An aspartate on a strand of SecB, a bacterial protein-export chaperone, stood out at the site studied here. Its charged side chain lay among threonines and hydrophobic residues, beside backbone available for hydrogen bonding. The binder was a nanobody (VHH) of 114 residues. All structures and changes in binding described here were computed, and none was measured.

The target sequence was: MNQSDNLTPVASALQINPVVFDELSFHREGFENEGTNVQTNLDVTKQVIKLSDGKYRVIVLVTATRKDEYVAKVQISGFCSIDESLENKDALLNSNAVAILFAYVRSQLTLLTAQPGTTPIVLPVVNIVKMIENFEETNNS

The starting nanobody was: QVQLVESGGGLVQAEGSLRLSCLVSGDPEIVISMGWYRQAPGKQREFVARISGLGRIKYADSVRGRFTISKDNSKKTLYLQMGSLQPEDTAVYYCRLVGLNSYWGQGTQVTVSS

A model of the two together, with the target as the first chain:
């Protein structure tokens, strides 16, 4: 008996493999910030798509905009395997998977916005739960 | 420092209308959402309406169809147009901005008389 088989499945009811970036983009609209009150607007959407029994694609899209400066987008997909009979299946897909994927998005958003003439977006770890709770869910499935 | 200042509250008769404004001063750096909450005497503060940075909107069921949230980014102002007001809408209304931090305004009183 392989010892690793006994250790792997006990740790998580949700498996995410692979994780892929669907879009990583930075589009500069201008080079100069003419105002001191220019703010970054951050929009987050999520979607859960059933592919087959126990297989789901979870999508997180983050769009960051600064008026007259840039638009940055990060879209990520996580391909999730989960036991359909679990009572908490929906919470694992809509909350836990999204939180895991958001950690990848957070890093890429910082890298994309670390352009000359911009201040990188650094989302603090301590606020991640509050940010997820405040996100508007756009479930069109 | 970021400050939120509400205005436009007051006394209005039932079925009347009011428009609340919330002026944002300072630089919040990142805005995820802005919204309105309210607290009636003896009750917990409750969600009223929220608008995301790109304009996606959510309302509490109790105000859907009667209230309209909007924002004007150039004026750094959030609005709440309240129509068909009822006595149960009486509360202190608070503006909230969620970004890297959460900010609250001082509140504005709305009183709806029968």
């Amino acid at each position: 008996m392989n010892q690793s088989d006994n250790l792997t499945p006990v740790a998580s009811a949700l498996q995410i493999n692979p994780v892929v970036f669907d879009e990583l983009s930075f589009h500069r609209e201008g080079f100069e910030n003419e105002g001191t009150n220019v703010q970054t607007n951050l929009d987050v959407t999520k979607q859960v798509i059933k592919l087959s029994d126990g297989k789901y694609r979870v999508i997180v899209l983050v769009t960051a905009t600064r008026k007259d400066e840039y638009v940055a987008k990060v879209q990520i997909s996580g391909f999730c395997s989960i036991d359909e009979s679990l009572e908490n299946k929906d919470a694992l897909l809509n909350s836990n998977a999204v939180a895991i994927l958001f950690a990848y998005v957070r890093s890429q958003l910082t890298l994309l916005t670390a352009q000359p003439g911009t201040t990188p977006i650094v989302l603090p770890v301590v606020n991640i739960v509050k940010m997820i709770e405040n996100f508007e869910e756009t479930n069109n499935s | 420092q970021v400050q939120l200042v509400e205005s436009g509250g007051g006394l209005v008769q039932a079925e009347g209308s009011l428009r609340l404004s919330c002026l944002v001063s300072g630089d919040p750096e990142i805005v995820i959402s802005m919204g309105w909450y309210r607290q009636a005497p003896g009750k917990q503060r409750e969600f009223v309406a929220r608008i995301s940075g790109l304009g996606r909107i959510k309302y509490a069921d109790s105000v859907r169809g009667r209230f309209t949230i909007s924002k004007d980014n150039s004026k750094k102002t959030l609005y709440l147009q309240m129509g068909s007001l009822q006595p149960e809408d009486t509360a202190v209304y608070y503006c909230r901005l969620v970004g890297l931090n959460s900010y609250w305004g001082q509140g504005t009183q709305v009183t709806v008389s029968s």

Residues were numbered sequentially along each chain, without an antibody numbering scheme. Initially, CDR1 residues Glu29 and Val31 formed backbone hydrogen bonds with target Thr40, and Val31 also with target Leu42, against which the binder's Ile30 and Ile32 packed. In CDR2, Ser52, Leu54 and Arg56 surrounded the aspartate, target Asp43. In CDR3, Leu100 rested on target Leu123 and Pro124. Each round mutated the running best nanobody and was compared with it.

The first round combined p.Ile30Asn with p.Leu54Tyr and ranked far worse. Ile30 had packed against target Thr40 and Leu42, and Leu54 against target Asp43 and Thr63. The variant could not be placed reliably, but a polar amide and a bulky ring were both plausibly poor substitutes for aliphatic packing.

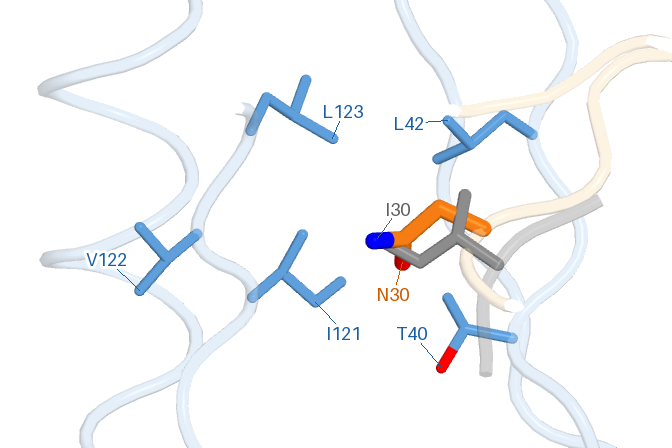
The p.Ile30Asn site near target Thr40, Leu42 and Leu123, with the old side chain gray, the new one orange and target residues blue. Only one of the repeated predictions is pictured each time, with dashes for its possible hydrogen bonds; the text goes by what most predictions agree on, which may be fewer bonds.

In round 2, p.Arg56Lys and p.Ile57Thr left predicted affinity essentially unchanged. Arg56 had formed a salt bridge with target Asp43, hydrogen-bonded to the Val44 backbone and packed on Thr45. Lysine kept the charge but only grazed that threonine, and neither residue at binder position 57 made a steady contact. The contacts did not explain why these losses cost so little.

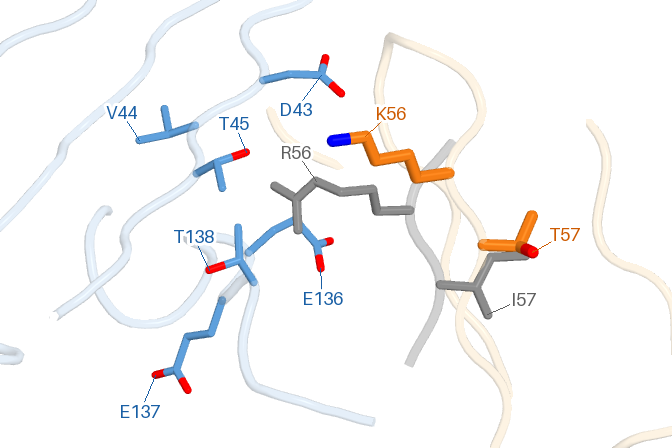
Mutations p.Arg56Lys and p.Ile57Thr with target Asp43, Thr45 and Glu136.

Round 3 paired p.Arg56Lys with p.Ile57Tyr and gave a predicted loss. No dependable pose emerged. Since only position 57 differed from the previous variant, threonine appeared to suit it better than tyrosine, at least beside Lys56.

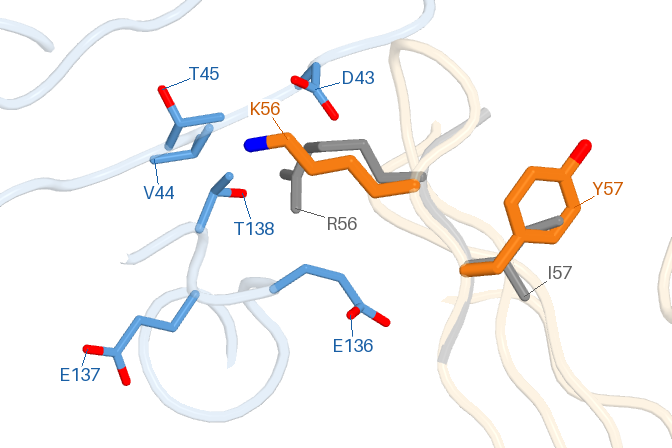
Mutations p.Arg56Lys and p.Ile57Tyr laid onto the earlier pose, near target Asp43 and Glu136.

With p.Ile32Leu and p.Val98Leu, round 4 ranked about level. Leu32 kept the contact with target Leu42 and exchanged Phe135 for Val44 and Met131, while binder Leu98 reached target Asn134, where valine had held no steady contact. Trading one hydrophobic contact for another seemed tolerable, but the starting design remained the running best.

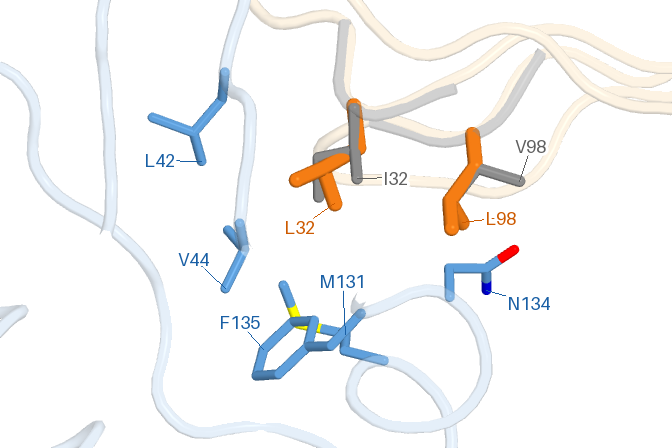
Mutations p.Ile32Leu and p.Val98Leu with target Leu42, Val44, Met131, Asn134 and Phe135.

Round 5 introduced p.Arg50Gln and p.Arg56Ser, and the modelled interface deteriorated sharply. Arg50 had only brushed target Asn134 and Glu136, whereas Arg56 had engaged target Asp43 directly. Removing both positive charges near acidic residues may have been responsible, although the pose was too uncertain to tell.

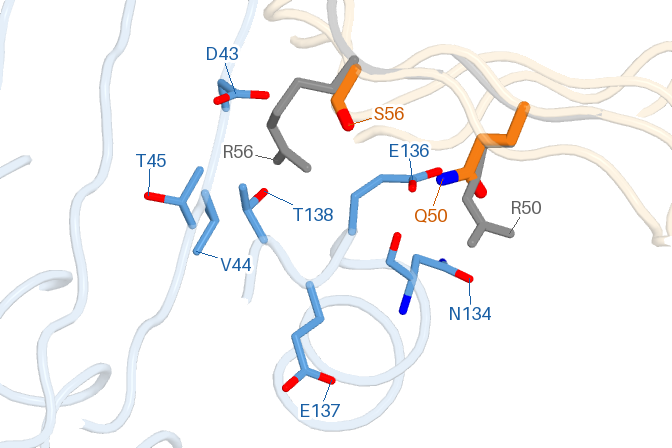
Mutations p.Arg50Gln and p.Arg56Ser laid onto the earlier pose, near target Asp43, Asn134 and Glu136.

In round 6, p.Arg50Asn with p.Arg56Lys decreased predicted affinity. Again there was no reliable placement. The loss was milder than in round 5, consistent with some value in a positive charge near target Asp43, though the replacement at binder position 50 also differed.

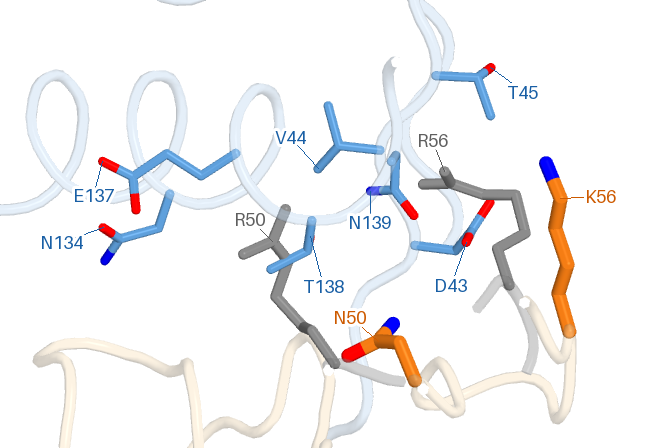
Mutations p.Arg50Asn and p.Arg56Lys near target Asp43, Val44 and Asn134.

Round 7 brought together p.Ile57Thr and p.Val98Thr for a predicted gain. Neither original residue had touched the target steadily. Thr57 now made a backbone-to-backbone hydrogen bond with target Glu136, and Thr98 lightly touched target Met131. The binder's Asp27 and Ser52 also gained packing on target Asn37 and Phe135, respectively. Threonine retained the branched shape while adding polarity, perhaps helping the binder settle against the target loop. Both mutations were carried forward, with their separate contributions unresolved.

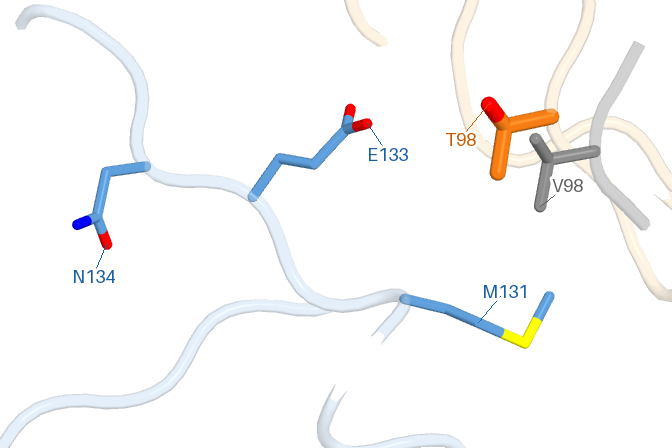
Mutation p.Val98Thr with target Met131, Glu133 and Asn134.

The mutations of round 8, p.Ser33Lys and p.Thr98Asn, ranked worse. Ser33 had hydrogen-bonded to target Glu133, but lysine formed no salt bridge there and instead packed on target Asn134, as did binder Asn98. The pose shifted: Arg50 traded its bond to the target Asn134 backbone for a salt bridge with Glu136, and binder Ser52 left target Phe135. A short hydroxyl may have fitted this spot better than a long cation.

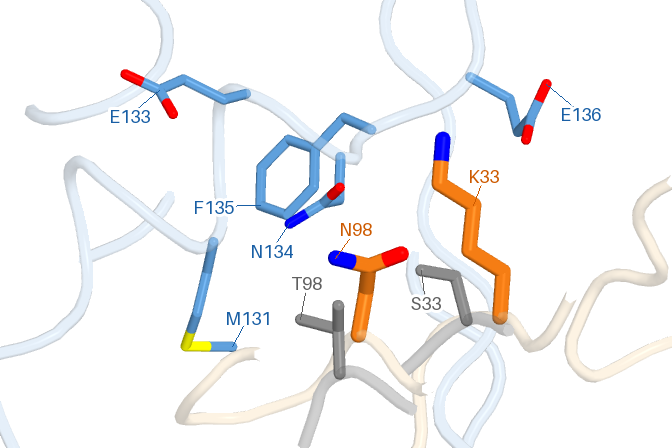
Mutations p.Ser33Lys and p.Thr98Asn with target Met131, Glu133 and Asn134.

In round 9, p.Leu54Val and the reversion p.Thr98Val produced a predicted loss. The shorter Val54 still touched target Asp43 but no longer reached Thr63, and binder Val98 lost the light contact with target Met131. Binder Ile30 gained target Leu123, while binder Arg50 lost target Phe135. Either mutation could have been responsible.

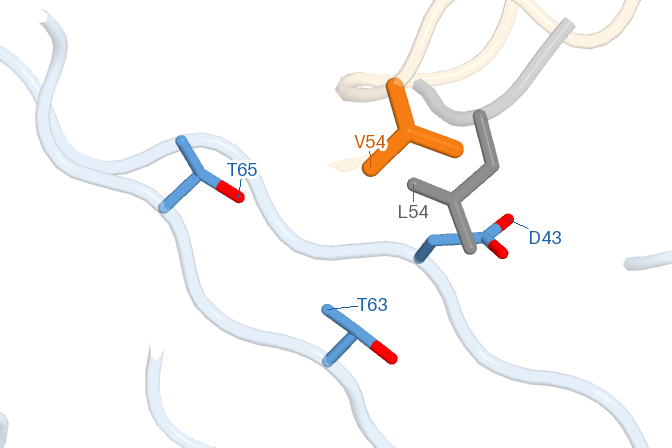
Mutation p.Leu54Val with target Asp43 and Thr63.

Round 10 tested p.Gly53Ser with p.Leu54Phe, and the modelled interface deteriorated. Ser53 packed on target Asn41, which glycine had scarcely touched, and Phe54 added target Asn41 and Leu42 to leucine's contacts. However, binder Ser52 lost its hydrogen bond to target Asp43, and binder Arg50 moved from target Asn134 and Phe135 to Glu136. The added bulk may have displaced useful polar contacts.

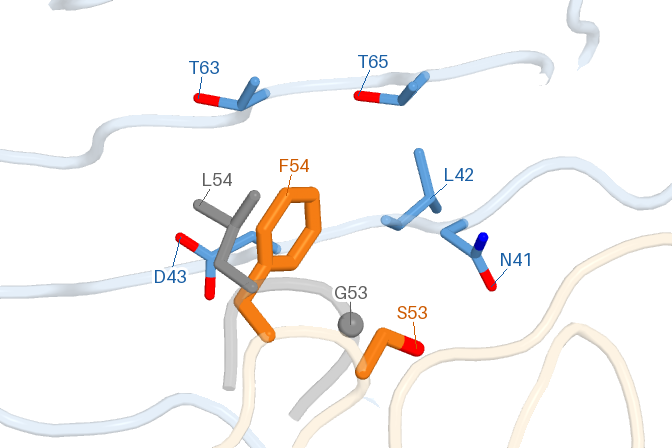
Mutations p.Gly53Ser and p.Leu54Phe with target Asn41, Leu42, Asp43 and Thr63.

A large predicted loss followed p.Ile30Pro and p.Ser33Asp in round 11. No trustworthy pose was obtained. Proline could have distorted the CDR1 backbone where Ile30 had packed on target Leu42, while aspartate put a negative charge where Ser33 had bonded to the acidic target Glu133.

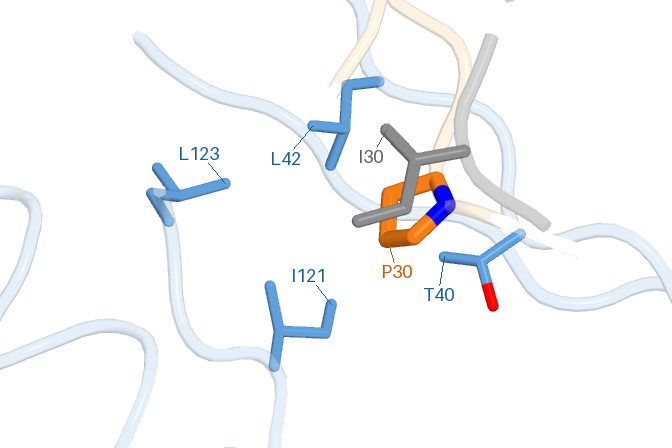
Mutation p.Ile30Pro near target Thr40, Leu42 and Leu123.

Round 12, comprising p.Arg50Lys and p.Gly99Thr, ranked far worse. Lys50 kept arginine's contacts with target Asn134 and Phe135 but lost the salt bridge and packing that had developed with Glu133. Binder Thr99, like glycine, only skimmed target Met131, and binder Asp27 left target Asn37. The lost bridge was one candidate cause, and strain from replacing a flexible glycine was another.

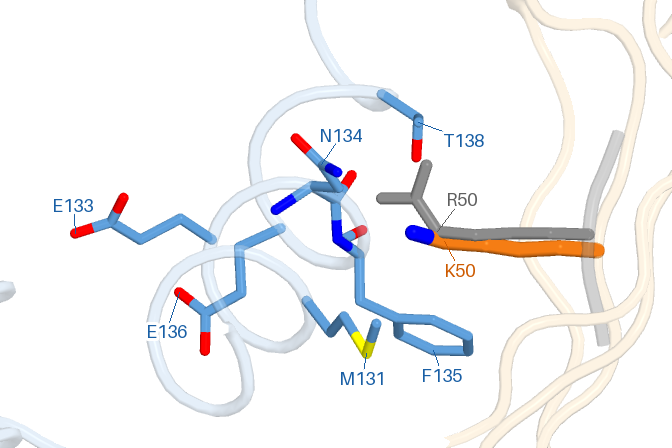
Mutation p.Arg50Lys with target Glu133, Asn134 and Phe135.

In round 13, p.Val31Ile and p.Ile32Gly decreased predicted affinity steeply. Val31 had supplied backbone bonds to target Thr40 and Leu42, and Ile32 had packed on target Leu42 and Met131. The variant had no convincing pose. Glycine would have removed that packing and loosened the adjacent backbone, although an effect of the larger Ile31 could not be excluded.

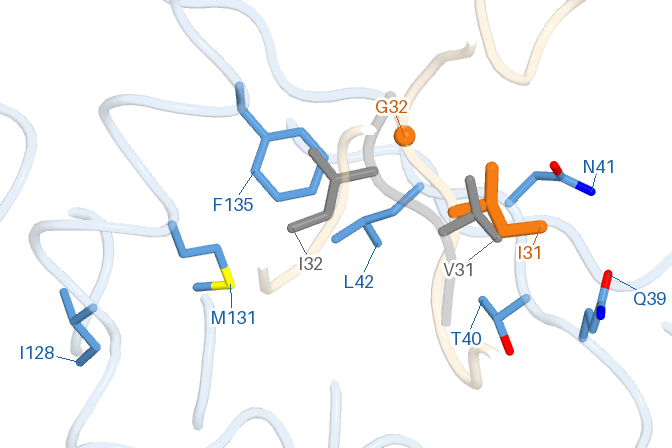
Mutations p.Val31Ile and p.Ile32Gly near target Thr40, Leu42 and Met131.

Round 14 combined p.Asp27Ala with p.Arg50Asn and made little predicted difference. Ala27 retained only a faint contact with target Asn37, and Asn50 kept target Phe135 while losing Glu133 and Asn134. Binder Pro28 gained a backbone hydrogen bond to target Gln39, and binder Ser52 lost target Phe135. The Arg50 salt bridge thus appeared dispensable here, making it a doubtful sole explanation for round 12. The running best was unchanged.

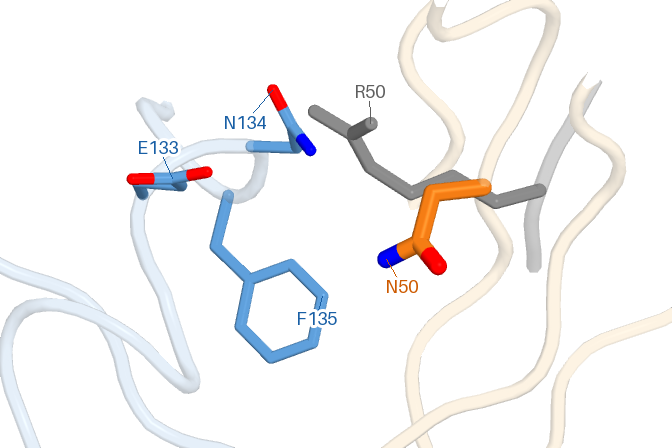
Mutation p.Arg50Asn with target Glu133, Asn134 and Phe135.

With p.Gly53Pro and p.Ser102Val in round 15, the modelled interface improved. Pro53 packed along target Asn41, Leu42 and Asp43, where glycine had made only glancing contact. Its ring may have both filled space and stiffened CDR2, outweighing lost contacts with target Asn37 and Phe135. Val102, like serine, had no steady partner, but an indirect contribution remained possible. Both mutations entered the running best.

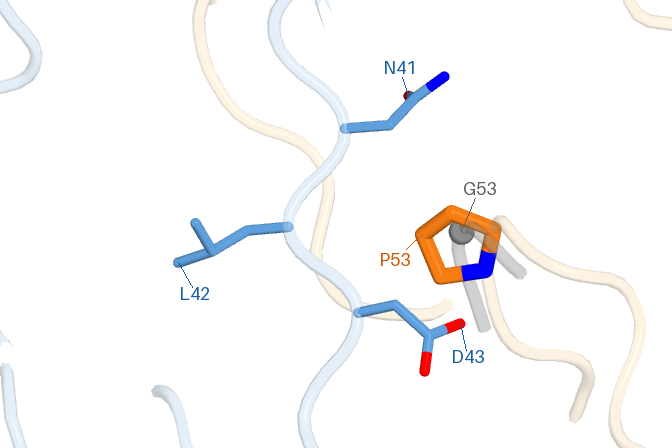
Mutation p.Gly53Pro with target Asn41, Leu42 and Asp43.

Round 16 introduced p.Leu54Ile and p.Leu100Met, with a large predicted loss. Ile54 still packed on target Asp43 but lost the backbone hydrogen bond to it and the contact with Thr63. Binder Met100 kept target Pro124 but not Met131, and binder Pro53 no longer packed on target Asp43. Both changes preserved hydrophobicity, which suggested that side-chain shape mattered at one or both positions.

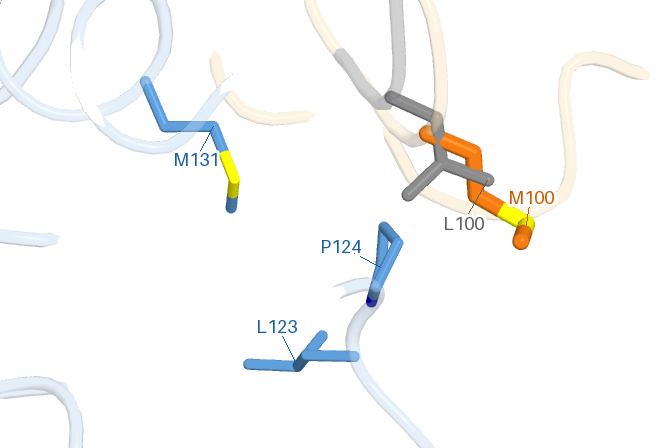
Mutation p.Leu100Met with target Leu123, Pro124 and Met131.

In round 17, p.Asp27Tyr with p.Pro53Lys ranked much worse. Asp27 had lacked a steady contact, whereas Pro53 had lain against target Asn41 to Asp43. The variant could not be positioned with confidence. Losing the compact ring was a plausible cause, even with lysine's charge near target Asp43, but the tyrosine might also have interfered.

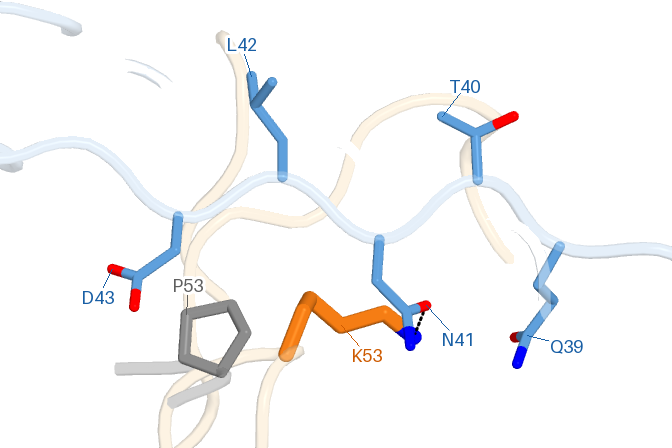
Mutation p.Pro53Lys near target Asn41, Leu42 and Asp43.

Round 18 paired p.Pro28Ile with p.Asn101Arg, and predicted affinity increased. Ile28, like proline, only grazed target Gln39, and Arg101 just reached target Met131, where asparagine had had no steady contact. The pose shifted, however, bringing binder Ile32, Arg50 and Thr98 against target Ile128, Phe135 and Met131, respectively. The gain therefore seemed to arise indirectly, through repacking. Both mutations were retained.

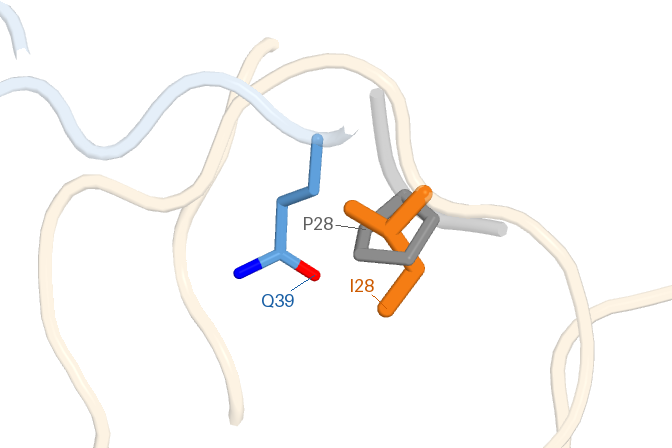
Mutation p.Pro28Ile with target Gln39.

This variant was the best overall, carrying p.Pro28Ile, p.Gly53Pro, p.Ile57Thr, p.Val98Thr, p.Asn101Arg and p.Ser102Val. It ranked far better than the start, and its interface was predicted with moderate confidence.

Its sequence was: QVQLVESGGGLVQAEGSLRLSCLVSGDIEIVISMGWYRQAPGKQREFVARISPLGRTKYADSVRGRFTISKDNSKKTLYLQMGSLQPEDTAVYYCRLTGLRVYWGQGTQVTVSS

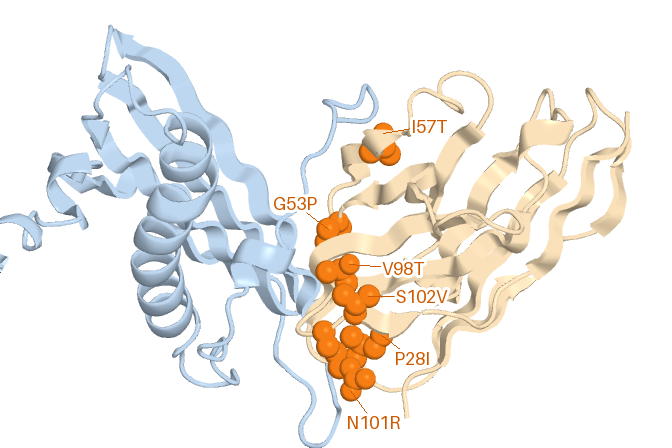
The final complex, with the target pale blue, the binder pale orange and side chains differing from the start as orange spheres.

Taken together, the predictions favored a binder that paired its CDR1 backbone with target Thr40 and Leu42, flanked by aliphatic side chains at binder positions 30 and 32. Around target Asp43, they favored a small hydroxyl at binder position 52, proline at 53, leucine at 54 and arginine at 56, although lysine was tolerated there alongside Thr57. The acidic target loop was met by binder Ser33, Arg50 and Arg96 at Glu133, and by the Thr57 backbone and Arg64 at Glu136. Binder Thr98 and Val102 covered target Met131, and binder Leu100 covered target Pro124.

Because mutations came in pairs, the cautions were provisional. The predictions disfavored variants with asparagine or proline at binder position 30, glycine at 32, a charge at 33, lysine at 53, aromatic or beta-branched residues at 54, threonine at 99 or methionine at 100, and those lacking both CDR2 arginines. Above all, they favored compact packing that preserved the hydrogen bonds along the target strand.